A lysine on one of the target's strands sits at the centre of this site, met by all three CDR loops of the starting nanobody. The target is an alpha-isopropylmalate synthase regulatory domain-containing protein from Bacillaceae, possibly just one domain of it.

Target sequence: MKYYSDNFYELIDLQVISNPIFPSASVKIKKGNQIFMSSTFGSGPIDALYSSIKEIIDLDIKLLEYKIRSVSRGKEALGKVKLQVDYKGEKYIAKTTDTDVIKSSALAYINVVNSNVVGNLLPV

Starting nanobody (VHH): EVQLQESGGGLVQAGGSLRLSCAASGRTSSINNMGWFRQAPGKEREFVAEIYVGIPSAYYADSVKGRFTISRDNAKNTVYLQMNSLKPEDTAVYYCAAESIYDDDYAYWGQGTQVTVSS

Predicted starting complex, target first:
Amino acid sequence: MKYYSDNFYELIDLQVISNPIFPSASVKIKKGNQIFMSSTFGSGPIDALYSSIKEIIDLDIKLLEYKIRSVSRGKEALGKVKLQVDYKGEKYIAKTTDTDVIKSSALAYINVVNSNVVGNLLPV
Amino acid sequence: EVQLQESGGGLVQAGGSLRLSCAASGRTSSINNMGWFRQAPGKEREFVAEIYVGIPSAYYADSVKGRFTISRDNAKNTVYLQMNSLKPEDTAVYYCAAESIYDDDYAYWGQGTQVTVSS
């Protein structure tokens, strides 16, 4: 049973370099049977990460809010990222958790795209 | 509002398998993530697994990792918990839960389904 659309983006891998001189990110993202890769620089590690994703997911998405907080699952503290974006004048929200806050940040971006933008424009 | 209905509980021998289902209805477009929790007699309710609507990302409690698999059918707004290699300590009432984009944590809960694992 297929649980996600072939039009959904899937994060395969990422690398983020967060040194203060040379923030950069690389991402590998799957859509259907195709693999896409991008590498960019940014003003910070999250900016670089989102810029790399935006090169693959070419939508005019504007970041409105990015928040991180700790949540507990059992005895583990996880990083919960809440992302709020504007796309064509509409506000969209997604939340994701992971032990790696960088990975959680990438997943939140992809989640907001899959759940609200791609899902609304290209239904399963 | 969101309504959740669990099914698939029952009695099973140790080492066996069960598949729980949770159907969501109502304002399901606001759901961000869904999960399973369980409560054994005399114990606090504990996290089992969770999954996200827009990504195939799942997280598991250590006690079930490798034995349980959570999955979601977006078209049916249904979440499944495949439970393999069941142990007597997995005996509990299993609750489906959902968190909307508007909530800070899980706010919607099902009625629960009993799972009993005999030795």

Numbering is sequential along each chain and follows no antibody scheme. The lysine is target K95, flanked by a basic patch (R69, R73, K80) and a helix carrying L107, I110, N111, N114 and S115. All structures and binding outcomes here are computed, and none has been checked by experiment. Changes are always to the binder, and each candidate is built from and compared with the incumbent, the best design so far.

G54F puts a ring on a CDR2 glycine whose backbone hydrogen-bonds to target N111, N114 and S115. Relative to the starting design, it is predicted to bind about the same, and it is not kept. F54 lies against target F8, N114 and S115 but retains only the bond to N114, and binder Y52, Y59 and I101 each lose a contact. The gains and losses plausibly cancel.

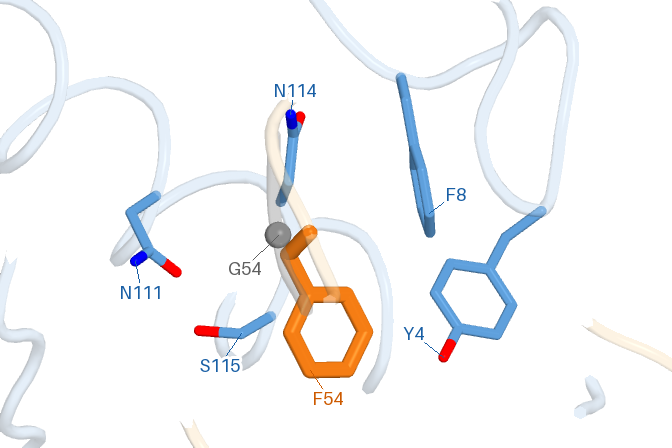
G54F beside target F8, N111, N114 and S115, with the old side chain gray, the new one orange and target residues blue. Each close-up shows one of several predicted models, with close polar atoms joined by dashes; the text follows the consensus of the predictions, so the two can differ.

Y52F removes the hydroxyl from a CDR2 tyrosine that rests on target K95 and T96 and hydrogen-bonds to T97. After this change, the binder is expected to hold the target more tightly, and it becomes the incumbent. F52 gives up the hydrogen bonds but lies along all three residues, while binder Y59 gains contact with target T99. Close packing appears to matter more here than the hydroxyl, whose bonds may barely repay the cost of shedding water.

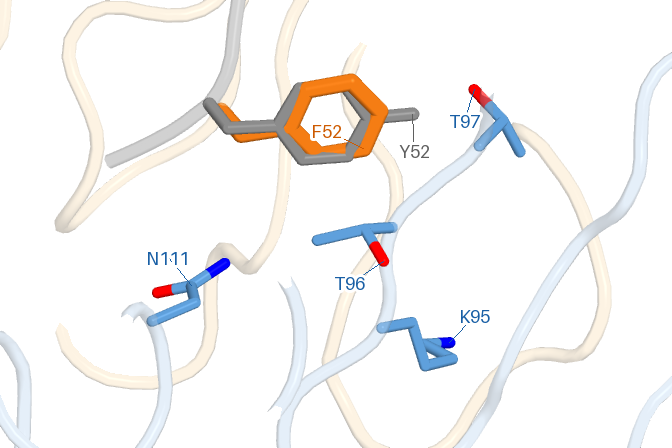
Y52F with target K95, T96, T97 and N111.

S29F+F52Y+I101D alters a CDR1 serine with no steady contact, the ring lying on target K95 to T97, and a CDR3 isoleucine touching target I93. The candidate's modelled engagement fades sharply, and it is dropped. No reliable bound structure emerges. Restoring the tyrosine should only undo the previous gain, so suspicion falls on the other two changes, perhaps the charge placed beside nonpolar I93.

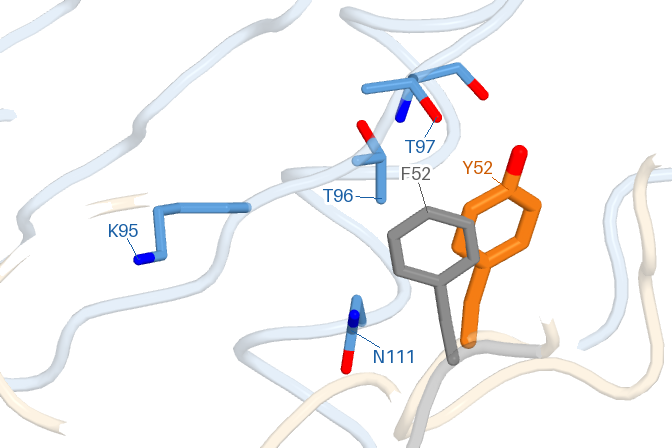
F52Y near target K95, T96 and T97, with the candidate laid onto the earlier design's pose.

N32R+S57G+S100Y changes one residue in each loop. Binder N32 touches target K95 and bonds to its backbone, S57 grazes target L107, and the backbone of S100 bonds to K95. Relative to the incumbent, the candidate is predicted to bind far worse and is discarded. Its placement on the target is uncertain. Two bulky side chains may crowd K95, with the arginine adding a like charge, but no single change can be blamed.

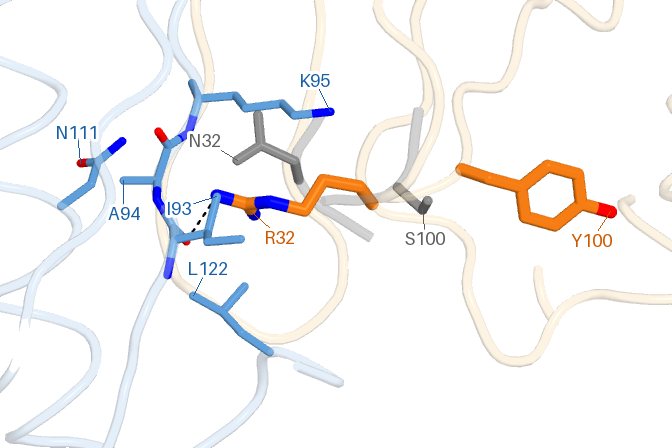
N32R and S100Y among target I93, A94, K95 and N111.

N32Q lengthens by one carbon the CDR1 amide that touches target K95 and bonds to its backbone. The binder is then expected to hold on more loosely, so the incumbent stays. Q32 keeps the hydrogen bond but loses the packing, which suggests that the longer side chain fits less snugly in this pose.

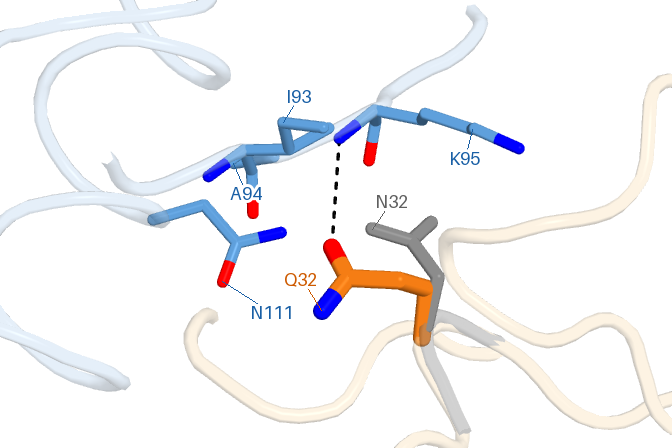
N32Q with target I93, A94, K95 and N111.

N32I+S100A+Y106W replaces two partners of target K95, along with a CDR3 tyrosine that brushes target R73. Predicted engagement falls steeply, and the candidate is set aside. It has no dependable pose to inspect. Isoleucine cannot make a side-chain hydrogen bond at position 32, which is one possible cause among the three changes.

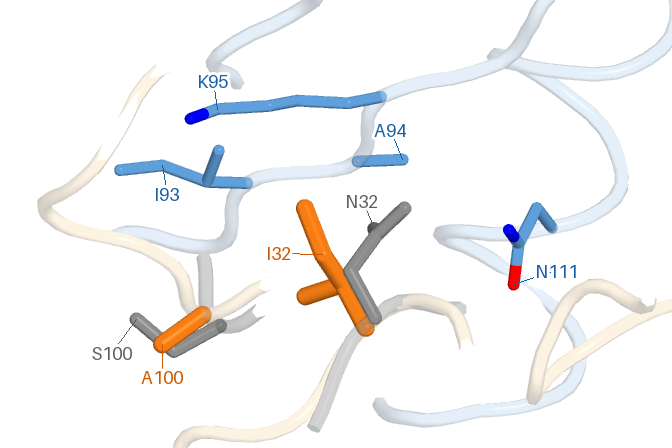
N32I and S100A near target I93, A94, K95 and N111.

E50P replaces a glutamate at the base of CDR2 that forms a salt bridge with target R73 and a hydrogen bond with T97. Against the incumbent, it is computed to bind far worse, and E50 stays. The complex cannot be modelled with confidence. Proline offers neither polar interaction and may also distort the binder's own strand.

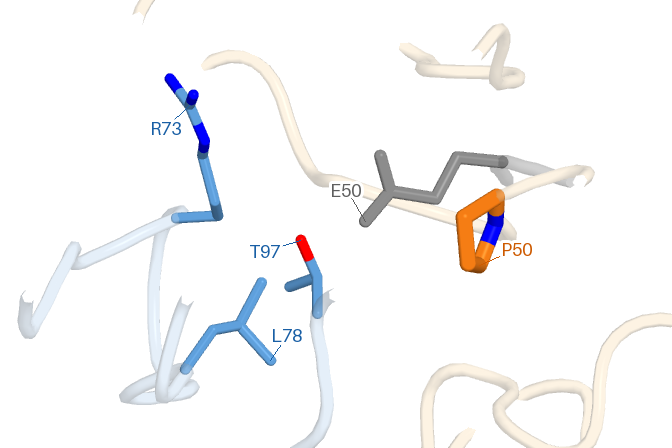
E50P with target R73, L78 and T97.

S29A+N32Q+D105Y changes the CDR1 serine that has no steady partner, the amide on target K95, and a CDR3 aspartate salt-bridged to target R73. The resulting binder is predicted to hold on much more loosely and is not kept. A29 skims the target's C-terminus, Q32 keeps only its bond to the K95 backbone, and Y105 just reaches target K80. Binder D104 gains a salt bridge to K95, but R73 loses both its bridge to position 105 and its contact with binder Y59. Those losses may add to the cost already seen for N32Q.

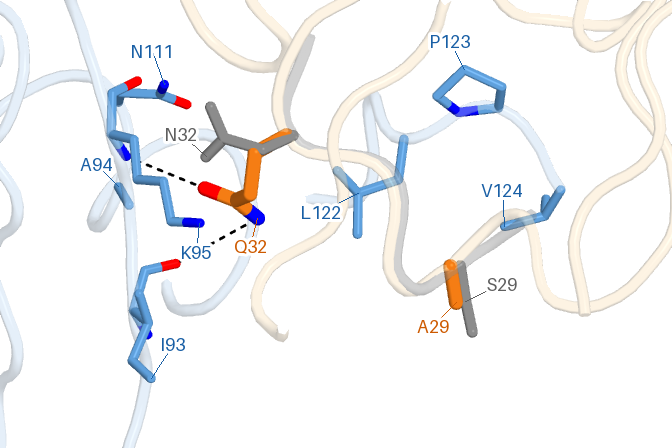
N32Q and S29A with target I93 to K95, N111 and L122 to V124.

I101G strips away the CDR3 side chain that rests on target I93. Modelled engagement weakens greatly, so I101 is retained. The glycine makes only glancing contact with target K82, I93 and K95, and binder Y59 again leaves target R73. The likely costs are a lost hydrophobic contact and a floppier loop.

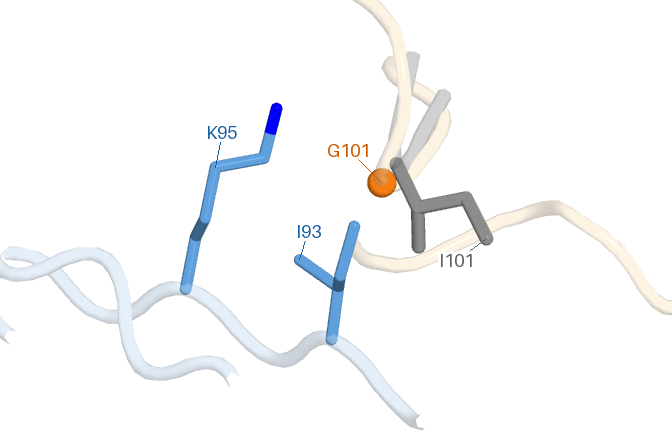
I101G beside target I93 and K95.

V53D puts an acid at a CDR2 position whose backbone hydrogen-bonds to target N111 and S115. Relative to the incumbent, it is expected to bind far worse and is dropped. No trustworthy pose is found. Valine may help shape the loop that presents those backbone groups, whereas aspartate would be costly to shield from water.

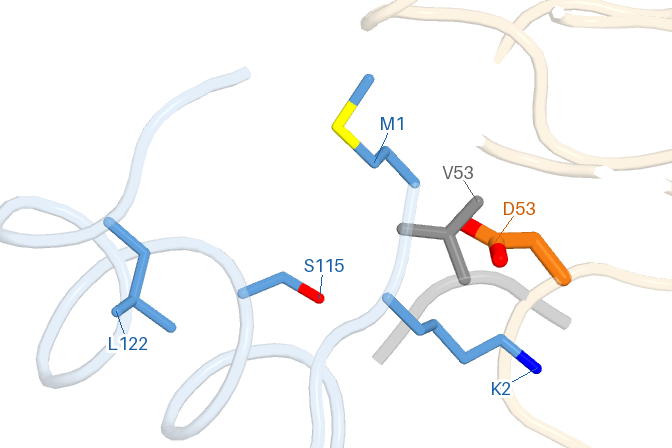
V53D with target M1, K2, S115 and L122.

P56R replaces a CDR2 proline that, in the incumbent, lies against target E10. With this change the binder is predicted to grip more tightly, and the incumbent becomes Y52F+P56R. R56 packs against target Y4 and E10 and forms a salt bridge with the latter. Giving that nearby acid a positive partner probably explains the gain.

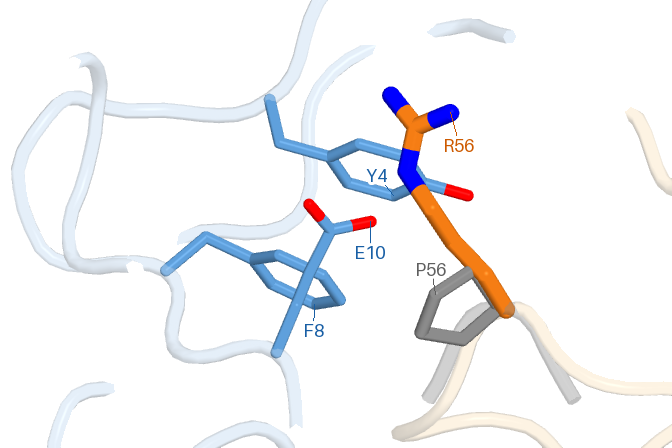
P56R with target Y4, F8 and E10.

G54F is tried on this new background, where the glycine still bonds to target N111, N114 and S115. Computed engagement remains about steady, and the incumbent stands. The pose shifts, with F54 touching target F8, N114, S115 and L121 and keeping only the bond to N114. Binder I55 gains target T96 while F52 loses K95. Once more, added packing seems to balance what is given up.

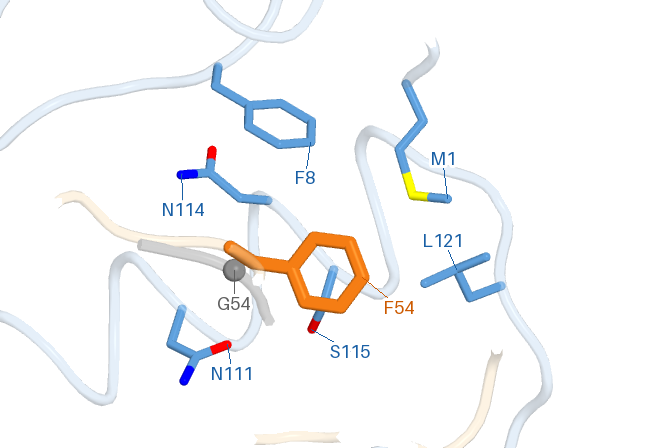
G54F among target F8, N111, N114, S115 and L121.

Y59E+D103V+D104Q replaces a CDR2 tyrosine lying on target R73, L78 and T99, plus two CDR3 aspartates. The backbone of D103 bonds to target K95, and that of D104 to target R69 and K80. Compared with the incumbent, the candidate is predicted to bind far worse and is discarded. Its bound geometry is unresolved. Losing the ring could be responsible, as could removing two acids from beside a basic surface.

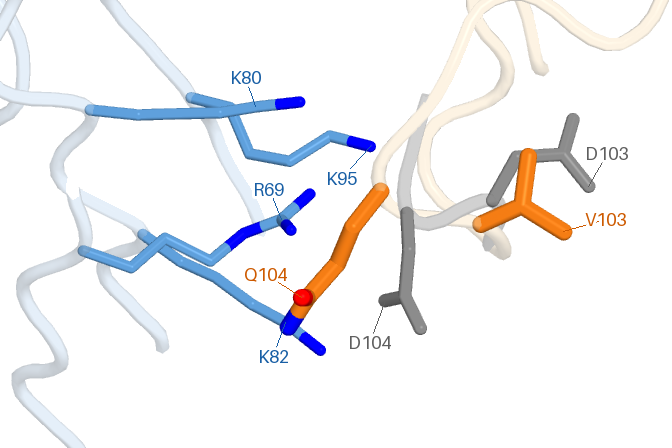
D104Q and D103V near target R69, K80, K82 and K95, with the candidate laid onto the earlier design's pose.

I55Q puts an amide in place of the CDR2 isoleucine nestled against L107, I110 and N111 of the target helix. The binder's expected hold becomes much looser, and I55 stays. In a shifted pose, Q55 leaves the helix to touch target T96 and bond to the T97 backbone. A few contacts form elsewhere, but binder N32 and E50 lose their hydrogen bonds to target K95 and T97, and F52 comes off K95. The isoleucine appears to be a hydrophobic anchor that keeps its neighbours aligned.

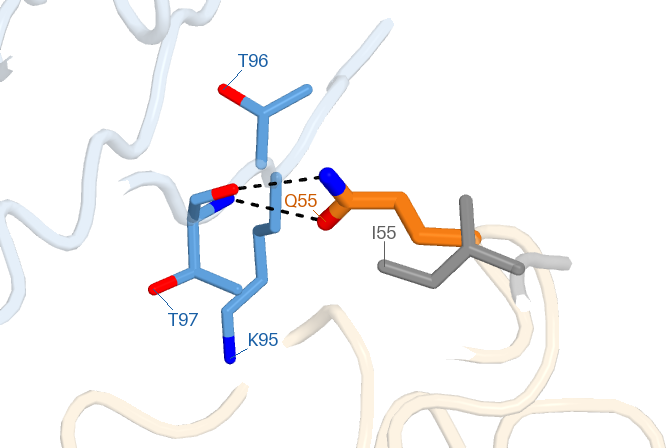
I55Q beside target K95, T96 and T97, with the old binder laid onto the new pose.

G54Q adds a flexible polar side chain to the glycine bonded to target N111, N114 and S115. Predicted engagement drops heavily, and the change is not kept. There is no convincing pose to explain why. Size alone is an unlikely cause, since phenylalanine is tolerated. Glutamine may disturb the backbone bonds without supplying a ring's packing in return.

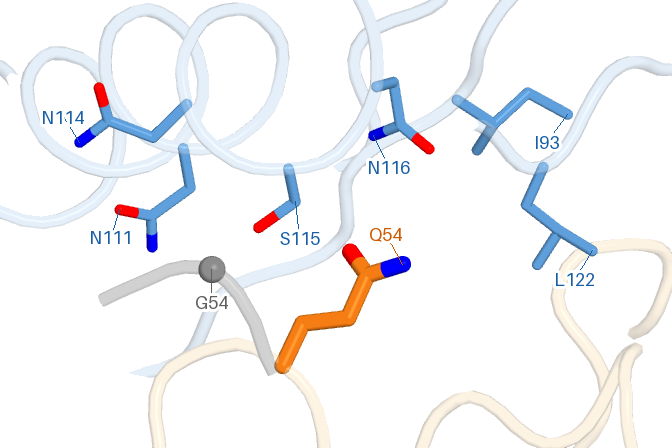
G54Q with target N111, N114, S115 and N116.

D105E extends the CDR3 acid that pairs with target R73. Relative to the incumbent, it is modelled as binding about the same, so D105 remains. E105 loses the salt bridge and only brushes target K80. That bridge seems dispensable while the charge is kept, perhaps because binder E50 also pairs with R73.

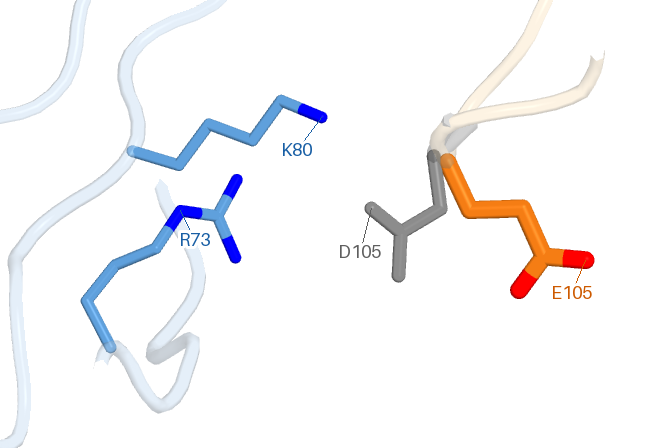
D105E with target R73 and K80.

N32Q+G54F+D104E changes the amide on target K95, the glycine bonded to the target helix, and the aspartate whose backbone bonds to target R69 and K80. After these changes the binder is predicted to hold on more tightly, and all three are carried forward. The pose shifts, and Q32 now bonds to the backbones of target I93 and K95, touches A94, and bonds to N111 and S115. F54 lies on target F8, N114 and S115, while E104 keeps the backbone bonds and adds a salt bridge to R69. Binder F52 and E99 let go of K95, but the I101 backbone bonds to it, and Y106 settles on target R73.

On earlier tries N32Q alone is unfavourable and G54F alone is neutral, so the changes may cooperate: Q32 takes up the two helix partners that the backbone at position 54 releases. D104E is never tested alone, however, and the credit cannot be divided.

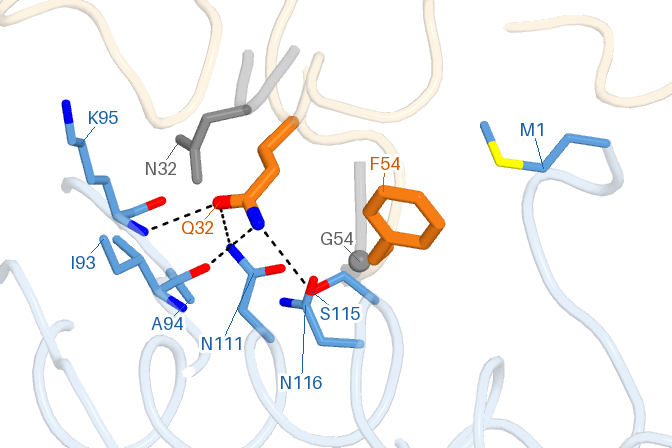
G54F and N32Q with target I93, A94, K95, N111 and S115.

The best design overall is N32Q+Y52F+G54F+P56R+D104E. It is predicted to bind far better than the starting nanobody, and its interface is modelled with confidence.

Final sequence: EVQLQESGGGLVQAGGSLRLSCAASGRTSSIQNMGWFRQAPGKEREFVAEIFVFIRSAYYADSVKGRFTISRDNAKNTVYLQMNSLKPEDTAVYYCAAESIYDEDYAYWGQGTQVTVSS

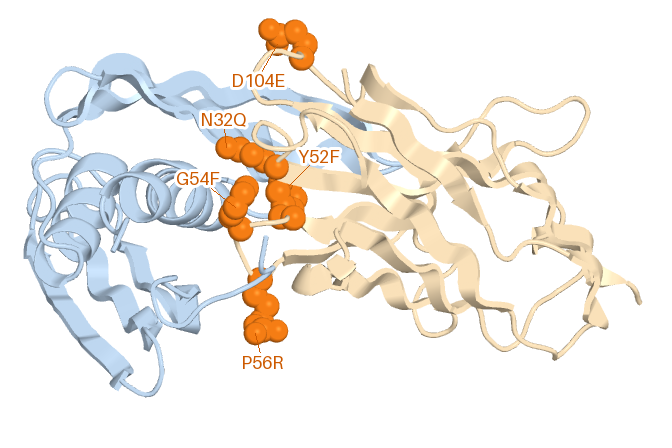
The whole final complex, with the target pale blue, the binder pale orange and the side chains that differ from the start as orange spheres.

Against this target, the predictions favour a largely hydrophobic CDR2 with matching charges around it. Binder I55 anchors on target L107 and I110, phenylalanine suits position 52 better than tyrosine over target T96 and T97, and arginine at 56 pairs with target E10. Position 54 takes glycine or phenylalanine. At 32 they favour an amide that reaches the target's strand backbone: asparagine in the original setting, or glutamine alongside F54 and E104. In CDR3, position 101 wants a hydrophobic side chain on target I93. The target's R69, R73 and K80 are met by acids at binder positions 50, 99, 104 and 105, with the Y59 ring lying on R73.

The predictions disfavour proline at 50, aspartate at 53, glutamine at 54 or 55, and glycine at 101. Arginine or isoleucine at 32, and removal of Y59 or the CDR3 acids, also look risky, though that evidence comes only from combined changes.